A binder for this site on the phage tail terminator protein faces a mixed chemical problem: the loops are rich in aspartate and glutamate, which are costly to strip of water, yet nonpolar side chains lie among them.

Target sequence: MEINNAIRKQVVADLKAGLVDETGESIIATFFNGNPRYIAVPEFEAEENDTDIPAISVSLSEGQCVEEDFEEITWRSDLTIRIYLVADNNTEQELDALGEEVRKIITKHYTANGLLGLCNRQSFGYGQDEEQPWGTLDLVFTIEYTEEV

Starting antibody Fv: VH: DVQLQESGPSLVKPSQTLSLTCSVTGDSVTRDYWSWIRKFPGNRLEYMGYVSSKGKTLYNPSLKSRISITRDTSKNQYYLDLNSVTTEDTATYYCANLLRTYWGQGTLVTVSA VL: DIVLTQSPATLSVTPGNSVSLSCRASQSVKNQLHWYQQKSHESPRLLIKYAALLRSGIPSRFRGRGRGTRFRLSINSVETEDFGMYFCQQLKKRPYTFGGGTKLEIK

Predicted starting complex, target first:
């Protein structure tokens, strides 16, 4: 759906603009539009490492039509912002620090440049994979948006 | 929590082999990369090498003829052997997992007659 | 090998003032650079991961920035506990080299 892709692109752009150091350079190595199938982590057996970490993915799910007429349809969906870090003794605390920075950008007044009519905090969740070296924090928002039929 | 602790002799004579043990708790030496790093008098740090999850080793070329890093998965330990030491090998030795940013406390090894 | 050049070698500062330490890589390390503090007779203490991520438990007066070949560690309003050695380390390309260090000392 073109509207869903537009929302994810705008959220990525806004996160990229807000999650920066003093010089305006991103503190996030990789942003994903949607859920990635693969995330590069450090592999020391290679002569050179490439890593996507720290990473953020932006995804939409659970879309429901809440109103439709001959001209417009209004959707309600879950906007998930997932933060990825390499797991260590302090992973949850460091995920929390990045999560707080994301929450300063994606506020209750956030509109994604006028694409959203609603953006409310819904839930959060931590994830760890026993086989993978990363941990995650999901920040989930209820969003509403309208597109022309 | 993960902890790394170095153990071994604090004094070694020239030409002998310096042997150290790193005991790991809270994680398994069968995962990731397990490194040795040393700090010389004068605060210069040198990366020495690692042993990997597959038992593969990588050594700093400056040491490759003298260094051996091994592991014992049943004891959850890994080891440094540095042979033919000289007084220039006097340093504080650290075990570390650089992927997870774990460091041991360090142990000072003095090489002297 | 990737050479990390830290400057200045020694930085004298009065507590309460702010400082900035430099680390320059001989080739791009992207964001694969960590900053450590080391006081006498202690193990290295990780301050900053991946150029800019503050380690949990490290005071917010420490900040890292940079990408590619040029990196800085800033300490706003230096406290007496901050004096010691500071090292950068790259994890982009083996061997995973360290900088020569910057000594932060009381003026």
């Amino acid at each position: 759906m073109e509207i869903n892709n537009a929302i994810r692109k705008q959220v990525v752009a806004d996160l990229k603009a807000g999650l920066v150091d003093e010089t305006g350079e991103s503190i996030i190595a990789t942003f994903f539009n949607g859920n990635p199938r693969y995330i590069a982590v450090p592999e020391f057996e290679a002569e050179e490492n490439d890593t996507d970490i720290p990473a953020i993915s932006v995804s939409l799910s659970e879309g429901q039509c809440v109103e439709e007429d001959f001209e417009e349809i209004t959707w309600r969906s879950d906007l998930t912002i997932r933060i990825y870090l390499v797991a260590d003794n302090n992973t949850e605390q460091e995920l929390d620090a990045l999560g707080e920075e994301v929450r300063k950008i994606i506020t209750k007044h956030y509109t994604a440049n006028g694409l959203l009519g609603l953006c409310n905090r819904q839930s959060f969740g931590y994830g760890q994979d026993e086989e993978q070296p990363w941990g995650t924090l999901d920040l989930v928002f209820t969003i509403e948006y309208t597109e022309e039929v | 929590d993960v902890q790394l602790q170095e153990s071994g002799p604090s004094l070694v004579k020239p030409s002998q082999t310096l042997s150290l043990t790193c005991s790991v708790t809270g994680d398994s030496v069968t995962r990731d990369y397990w490194s040795w790093i040393r700090k010389f008098p004068g605060n210069r740090l040198e990366y020495m090498g690692y042993v990997s999850s597959k038992g593969k080793t990588l050594y700093n070329p400056s040491l490759k003829s003298r260094i051996s890093i091994t592991r014992d998965t049943s004891k959850n330990q890994y080891y440094l052997d540095l042979n033919s030491v000289t007084t220039e090998d006097t340093a504080t030795y650290y075990c570390a997992n650089l992927l997870r940013t774990y460091w041991g406390q360090g142990t000072l090894v003095t090489v002297s007659a | 090998d990737i050479v990390l050049t830290q400057s200045p070698a020694t930085l004298s500062v009065t507590p309460g003032n702010s400082v900035s330490l430099s680390c320059r890589a001989s080739q791009s390390v992207k964001n694969q650079l960590h900053w450590y503090q080391q006081k006498s007779h202690e193990s290295p203490r990780l301050l900053i991961k991946y150029a800019a991520l503050l380690r949990s438990g490290i005071p917010s007066r420490f900040r890292g920035r940079g990408r590619g070949t040029r990196f800085r560690l800033s300490i706003n309003s230096v406290e007496t506990e901050d004096f010691g050695m500071y090292f950068c380390q790259q994890l982009k390309k083996r061997p995973y080299t360290f900088g020569g260090g910057t000594k932060l000392e009381i003026k």

Every structure and effect on binding described here was computed by a structure prediction model, and is a plausible estimate rather than a measurement. Antibody residues carry H: (heavy) or L: (light) and are numbered sequentially along each chain; unprefixed residues belong to the target. Each step was compared with the parent sequence, the best design up to that point.

Step 1 introduced H:p.Ser52Arg + H:p.Lys56Arg + L:p.Arg94Pro. In CDR-H2, H:Ser52 hydrogen-bonded to Glu45, which H:Lys56 only grazed. In CDR-L3, L:Arg94 bonded to the Glu45 backbone and paired backbone to backbone with Glu47. The variant's predicted binding greatly underperformed that of the parent sequence. No reliable complex emerged. Proline lacks an amide hydrogen and may have disrupted the backbone pairing, although the two arginines could also have contributed.

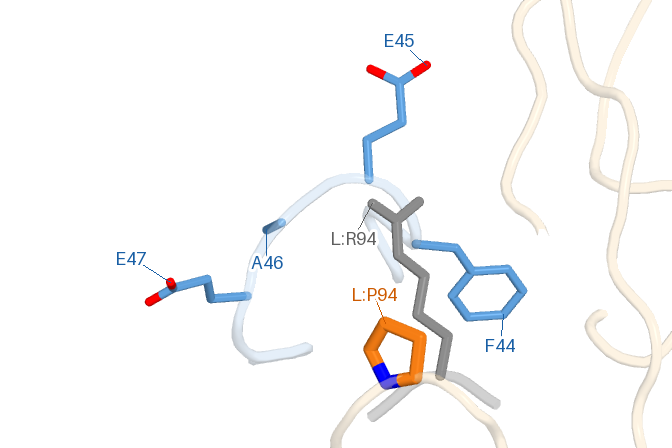
L:p.Arg94Pro is shown near Phe44, Glu45, Ala46 and Glu47, with the old side chain gray, the new one orange and target residues blue. Each close-up shows one of several predicted models, with close polar atoms joined by dashes; the text goes by what most predictions agree on, which may be fewer bonds.

Step 2 combined H:p.Tyr33Phe + H:p.Leu98Pro + L:p.Leu54Tyr. H:Tyr33 lay against Phe44 and Glu45 and hydrogen-bonded to their backbones, H:Leu98 touched Phe44, and L:Leu54 scarcely reached Glu94. The modelled grip on the target loosened sharply. The antibody could not be placed with confidence; a lost hydroxyl and a proline-distorted CDR-H3 were both possible causes.

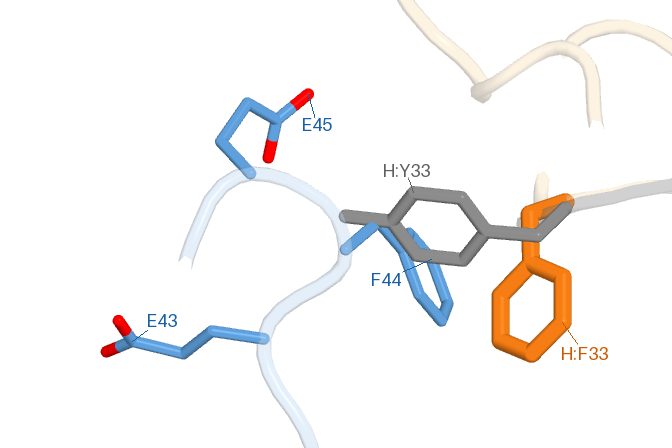
H:p.Tyr33Phe is shown beside Glu43, Phe44 and Glu45.

Step 3 tested L:p.Asn31Gln + L:p.Ser56Ala. L:Asn31 in CDR-L1 hydrogen-bonded to the Ile53 backbone, while L:Ser56 in CDR-L2 touched Asn90 and Gln93 and bonded to Glu94 through its own backbone. By the model's reckoning, the variant was a stronger binder, and it became the parent sequence. L:Gln31 kept the Ile53 bond, added one to the Thr51 backbone and reached Ala29. L:Ala56 added packing against Glu94, and L:Arg67 gained a salt bridge to Glu25. Glutamine's longer reach plausibly helped, but neither edit was tested alone.

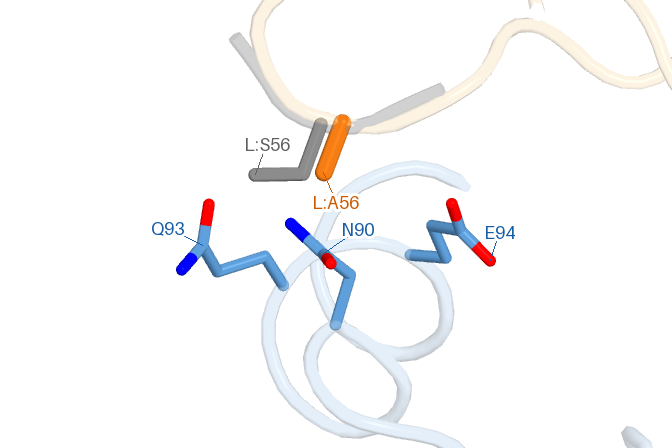
L:p.Ser56Ala is shown with Asn90, Gln93 and Glu94.

Step 4 made H:p.Arg100Lys + L:p.Gln32Ser + L:p.Lys92Asn. H:Arg100 bonded to the Ala87 backbone, and L:Gln32 bonded to the Asn49 backbone and touched Thr51. L:Lys92 formed salt bridges with Glu48 and Asp50 and hydrogen bonds with Asn49. Predicted binding fell far short of the parent sequence. No dependable structure was obtained, but shorter side chains and a lost positive charge probably served these polar loops poorly.

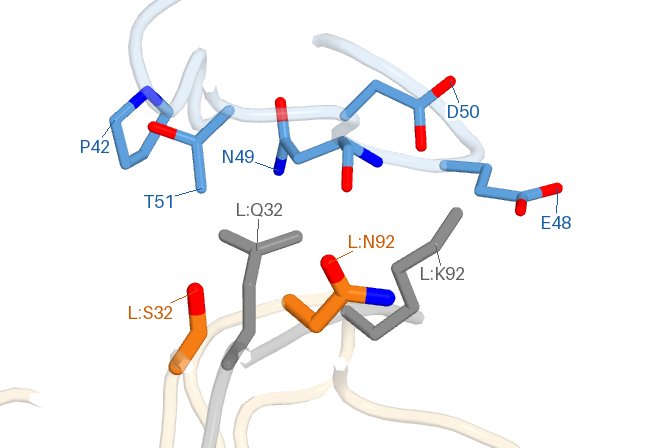
L:p.Lys92Asn + L:p.Gln32Ser are shown near Glu48, Asn49, Asp50 and Thr51.

Step 5 applied H:p.Tyr33Phe + L:p.Ala56Ser + L:p.Lys92Arg. H:Tyr33 bonded to the Phe44 backbone, L:Ala56 rested against Asn90, Gln93 and Glu94, and L:Lys92 bridged Glu48 and Asp50. The computed grip loosened. H:Phe33 retained its packing without the hydrogen bond, L:Arg92 kept Glu48 but lost Asp50, and L:Tyr50 left Ile53. These losses may have outweighed a new bond from L:Ser56 to Asn90.

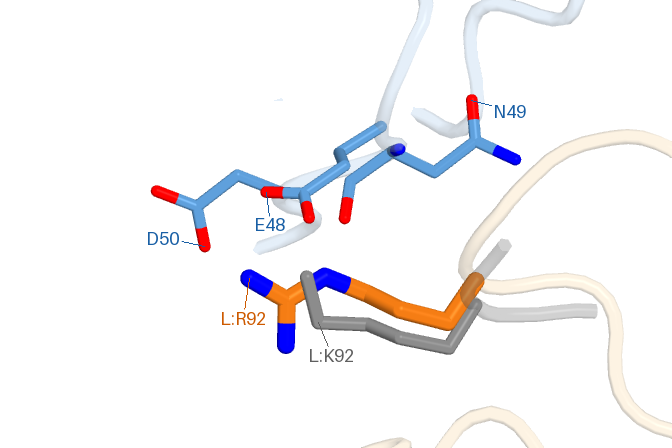
L:p.Lys92Arg is shown beside Glu48, Asn49 and Asp50.

Step 6 introduced H:p.Ser52Asn + H:p.Leu98Arg + L:p.Tyr96Phe. H:Ser52 bonded to Glu45, while H:Leu98 and L:Tyr96 both touched Phe44, the tyrosine also bonding to its backbone. The model judged the variant a weaker binder than the parent sequence. Each replacement kept its partner, although L:Phe96 lacked the hydrogen bond. Among other shifts, H:Leu99 exchanged Pro42 and Val86 for Asp88. Placing a charge beside Phe44 may have disturbed this nonpolar cluster, though that edit was not isolated.

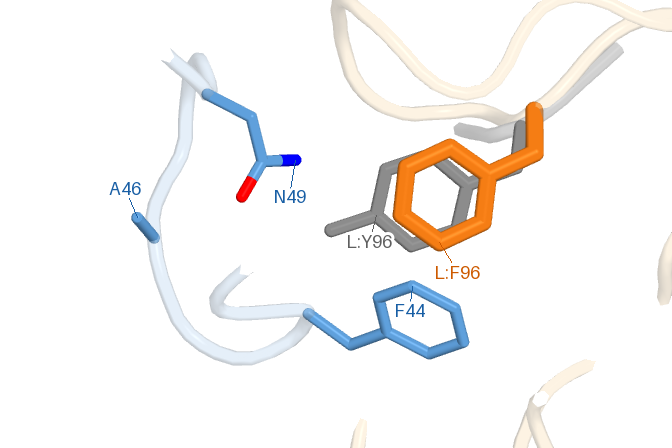
L:p.Tyr96Phe is shown with Phe44, Ala46 and Asn49.

Step 7 altered CDR-H3 with H:p.Leu99Glu + H:p.Arg100Trp + H:p.Thr101Leu. H:Leu99 nestled among Pro42, Phe44 and Val86, H:Arg100 bonded to the Ala87 backbone, and H:Thr101 brushed Asp88. The variant's computed binding underperformed the parent sequence by a wide margin. No convincing complex formed. A carboxylate in a nonpolar patch and the removal of a cation near an acidic surface were both likely liabilities.

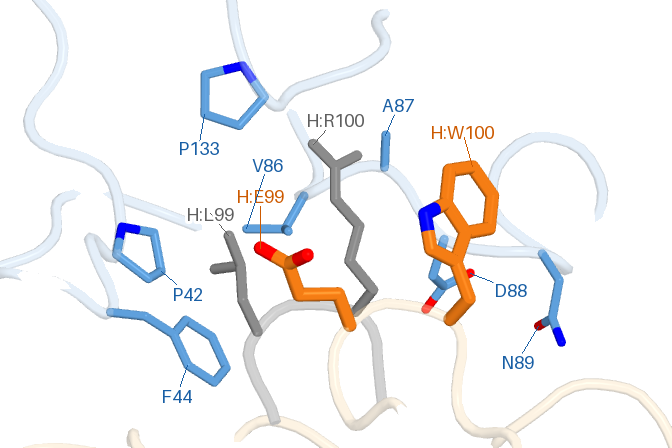
H:p.Arg100Trp + H:p.Leu99Glu are shown near Pro42, Phe44, Val86, Ala87 and Pro133.

Step 8 combined H:p.Leu98Phe + H:p.Leu99Lys + L:p.Lys92Arg. Both leucines contacted Phe44, H:Leu99 also met Pro42 and Val86, and L:Lys92 engaged Glu48, Asn49 and Asp50. The predicted grip loosened greatly. The binding arrangement was uncertain. Together with step 7, this suggested that the H:Leu99 site disfavored either charge, although both steps carried other edits.

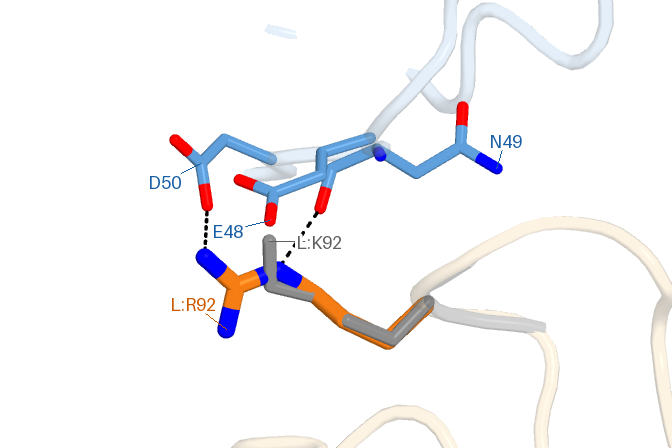
L:p.Lys92Arg is drawn with Glu48, Asn49 and Asp50.

Step 9 tested L:p.Ala56Ser + L:p.Lys92Arg + L:p.Lys93Arg. L:Ala56 touched Asn90, Gln93 and Glu94, and L:Lys92 bridged Glu48 and Asp50. L:Lys93 lay along Glu47 and paired with Glu48. By the model's estimate, the variant bound more weakly than the parent sequence. L:Ser56 gained bonds to Asn90 and Gln93 and L:Arg93 a salt bridge to Glu47, but L:Arg92 again lost Asp50. The placement of charge may thus have mattered more than extra polar contacts, though the serine was also shared with step 5.

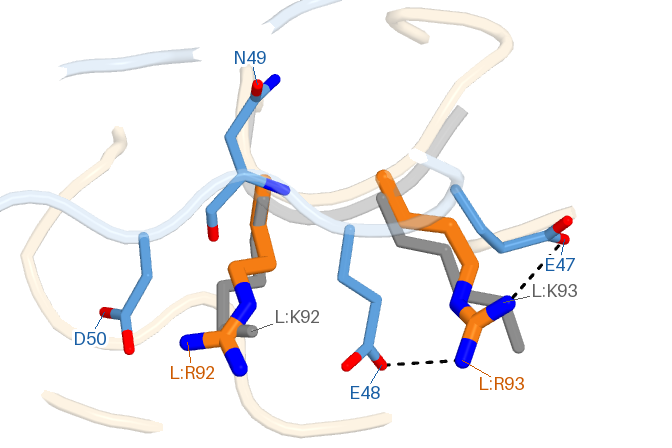
L:p.Lys92Arg + L:p.Lys93Arg are shown beside Glu47, Glu48, Asn49 and Asp50.

Step 10 examined L:p.Tyr96Phe alone. This CDR-L3 tyrosine leaned on Phe44 and hydrogen-bonded to its backbone. Predicted binding roughly paralleled that of the parent sequence, which was retained. L:Phe96 preserved the ring contact without the bond, suggesting that the hydroxyl was dispensable and that the decline in step 6 involved the other edits.

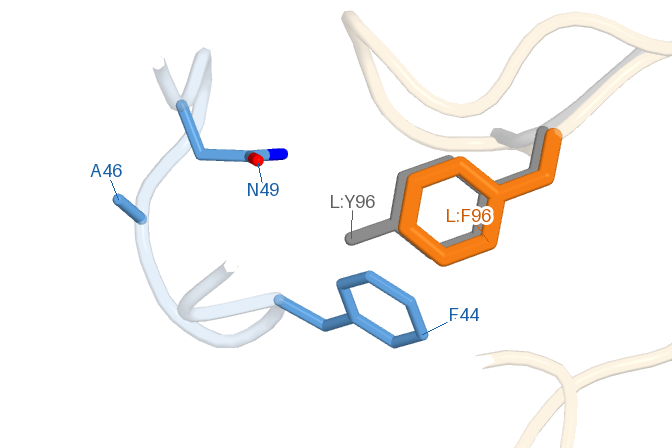
L:p.Tyr96Phe is drawn near Phe44, Ala46 and Asn49.

Step 11 made H:p.Arg100Lys + L:p.Arg55Met. H:Arg100 bonded to the Ala87 backbone, and L:Arg55 in CDR-L2 paired with Asp88 and Glu94 while hydrogen-bonding to Asn90. The modelled grip loosened drastically. No trustworthy placement was found. Methionine cannot balance two carboxylates, which offered a likely explanation, but the heavy-chain edit, also present in step 4, could not be excluded.

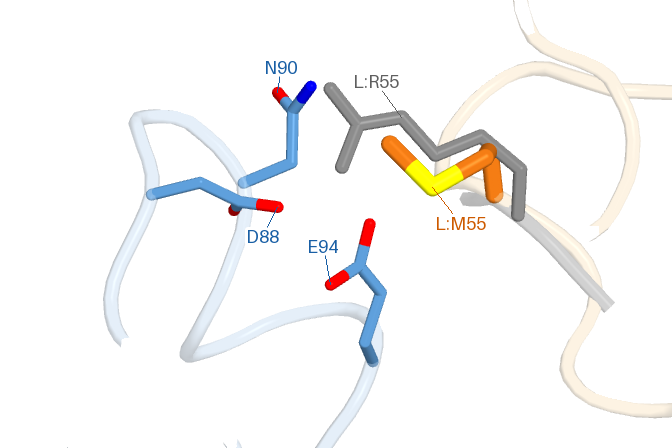
L:p.Arg55Met is shown with Asp88, Asn90 and Glu94.

Step 12 applied L:p.Tyr96Arg to the tyrosine that touched Phe44 and bonded to its backbone. The model rated the variant a weaker binder than the parent sequence. L:Arg96 still met Phe44 but made no hydrogen bond to it; elsewhere, H:Tyr50 lost its bond to Glu45 and L:Tyr50 its contact with Ile53. Since phenylalanine had been tolerated, the position appeared to prefer a neutral aromatic ring to a flexible cation.

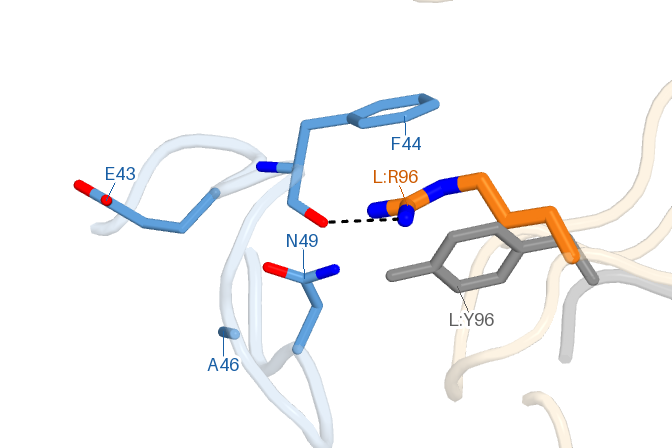
L:p.Tyr96Arg is shown near Glu43, Phe44, Ala46 and Asn49.

Step 13 introduced L:p.Lys30Gly + L:p.Ala56Ser. L:Lys30 in CDR-L1 formed a salt bridge with Asp50, and L:Ala56 lay against Asn90, Gln93 and Glu94. Predicted binding heavily underperformed that of the parent sequence. New contacts could not be assigned. Because the starting design had accommodated this serine, the lost salt bridge or glycine's flexibility seemed the likelier cause.

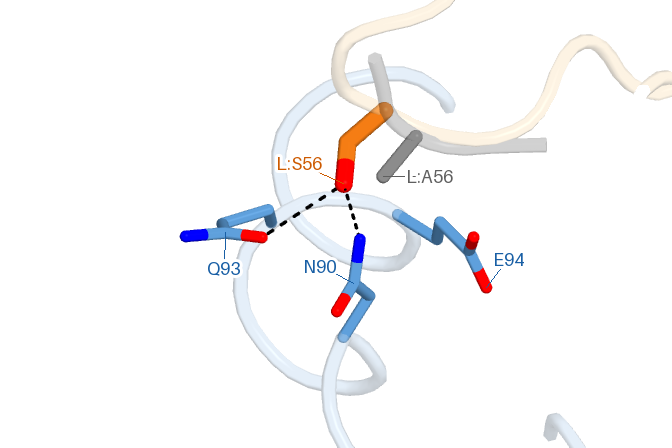
L:p.Ala56Ser is shown beside Asn90, Gln93 and Glu94.

Step 14 tested H:p.Tyr50Ile in CDR-H2. The tyrosine touched Phe44 and hydrogen-bonded to the backbones of Phe44 and Glu45. The predicted grip tightened, and the variant became the parent sequence. H:Ile50 kept only the Phe44 packing, while L:Leu91 now reached Phe44, and H:Lys56 and H:Leu58 settled against Glu45. L:Arg94 gave up its Glu45 bond and its packing with Glu47. The smaller side chain probably let the target loop seat more closely, offsetting the lost bonds.

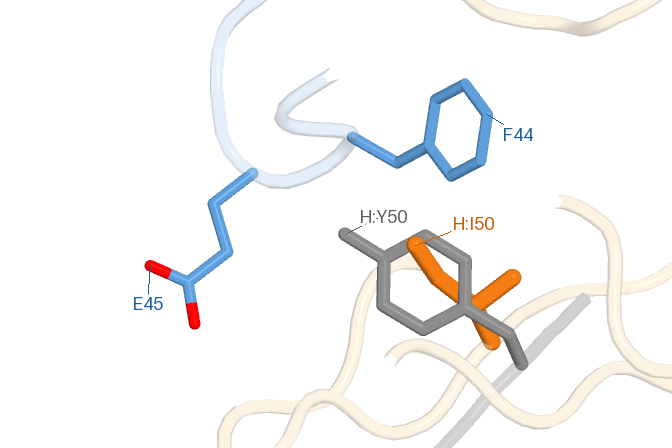
H:p.Tyr50Ile is shown with Phe44 and Glu45.

Step 15 combined H:p.Lys56Ile + L:p.Ala51Gly + L:p.Tyr96Phe. H:Lys56 rested on Glu45, L:Ala51 had no persistent target contact, and L:Tyr96 touched Phe44 and bonded to its backbone. By the model's reckoning, the variant was a stronger binder than the parent sequence and replaced it. H:Ile56 only grazed Glu45, L:Gly51 had no stable partner, and L:Phe96 stayed against Phe44. L:Arg94 gained bonds to the Phe44 and Glu45 backbones, and Phe44 packing shifted from H:Leu98 to H:Leu99. These rearrangements may have helped, but the contacts did not identify the edit responsible.

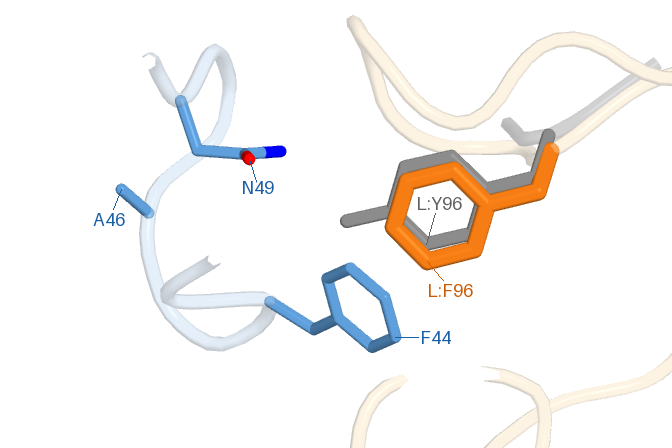
L:p.Tyr96Phe is shown alongside Phe44, Ala46 and Asn49.

The best design carried the edits of steps 3, 14 and 15, H:p.Tyr50Ile + H:p.Lys56Ile + L:p.Asn31Gln + L:p.Ala51Gly + L:p.Ser56Ala + L:p.Tyr96Phe. It was predicted to bind far better than the starting design, with a confidently modelled interface.

Final sequence: VH: DVQLQESGPSLVKPSQTLSLTCSVTGDSVTRDYWSWIRKFPGNRLEYMGIVSSKGITLYNPSLKSRISITRDTSKNQYYLDLNSVTTEDTATYYCANLLRTYWGQGTLVTVSA VL: DIVLTQSPATLSVTPGNSVSLSCRASQSVKQQLHWYQQKSHESPRLLIKYGALLRAGIPSRFRGRGRGTRFRLSINSVETEDFGMYFCQQLKKRPFTFGGGTKLEIK

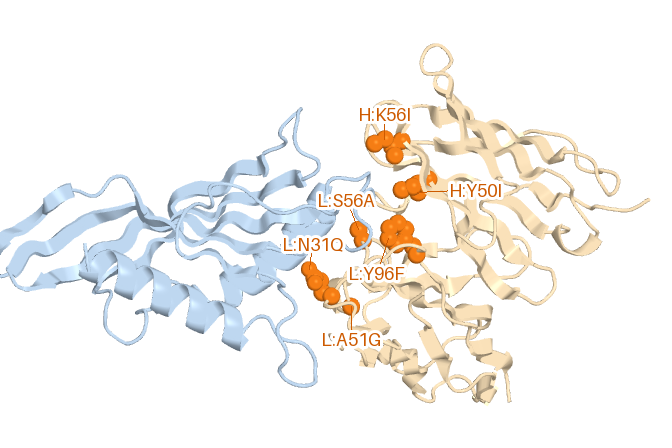
The whole final complex is shown with the target pale blue, the antibody pale orange and side chains that differ from the start as orange spheres.

Overall, the predictions favored a nonpolar enclosure for Phe44, built from aliphatic H:Ile50, H:Leu99 and L:Leu91 and aromatic H:Tyr33 and L:Phe96. Around it they favored precisely placed cations, with L:Lys30 and L:Lys92 at Asp50 and L:Lys49 and L:Arg55 at Asp88 and Glu94. H:Tyr33, H:Arg100, L:Gln31 and L:Arg94 supplied hydrogen bonds to the target backbone, whereas the hydroxyls of H:Tyr50 and L:Tyr96 were expendable. Largely on the evidence of combined edits, the predictions argued against putting charge into the Phe44 enclosure, introducing proline at the contacting CDR3 positions tested, and removing or interchanging the interface's anchoring lysines and arginines.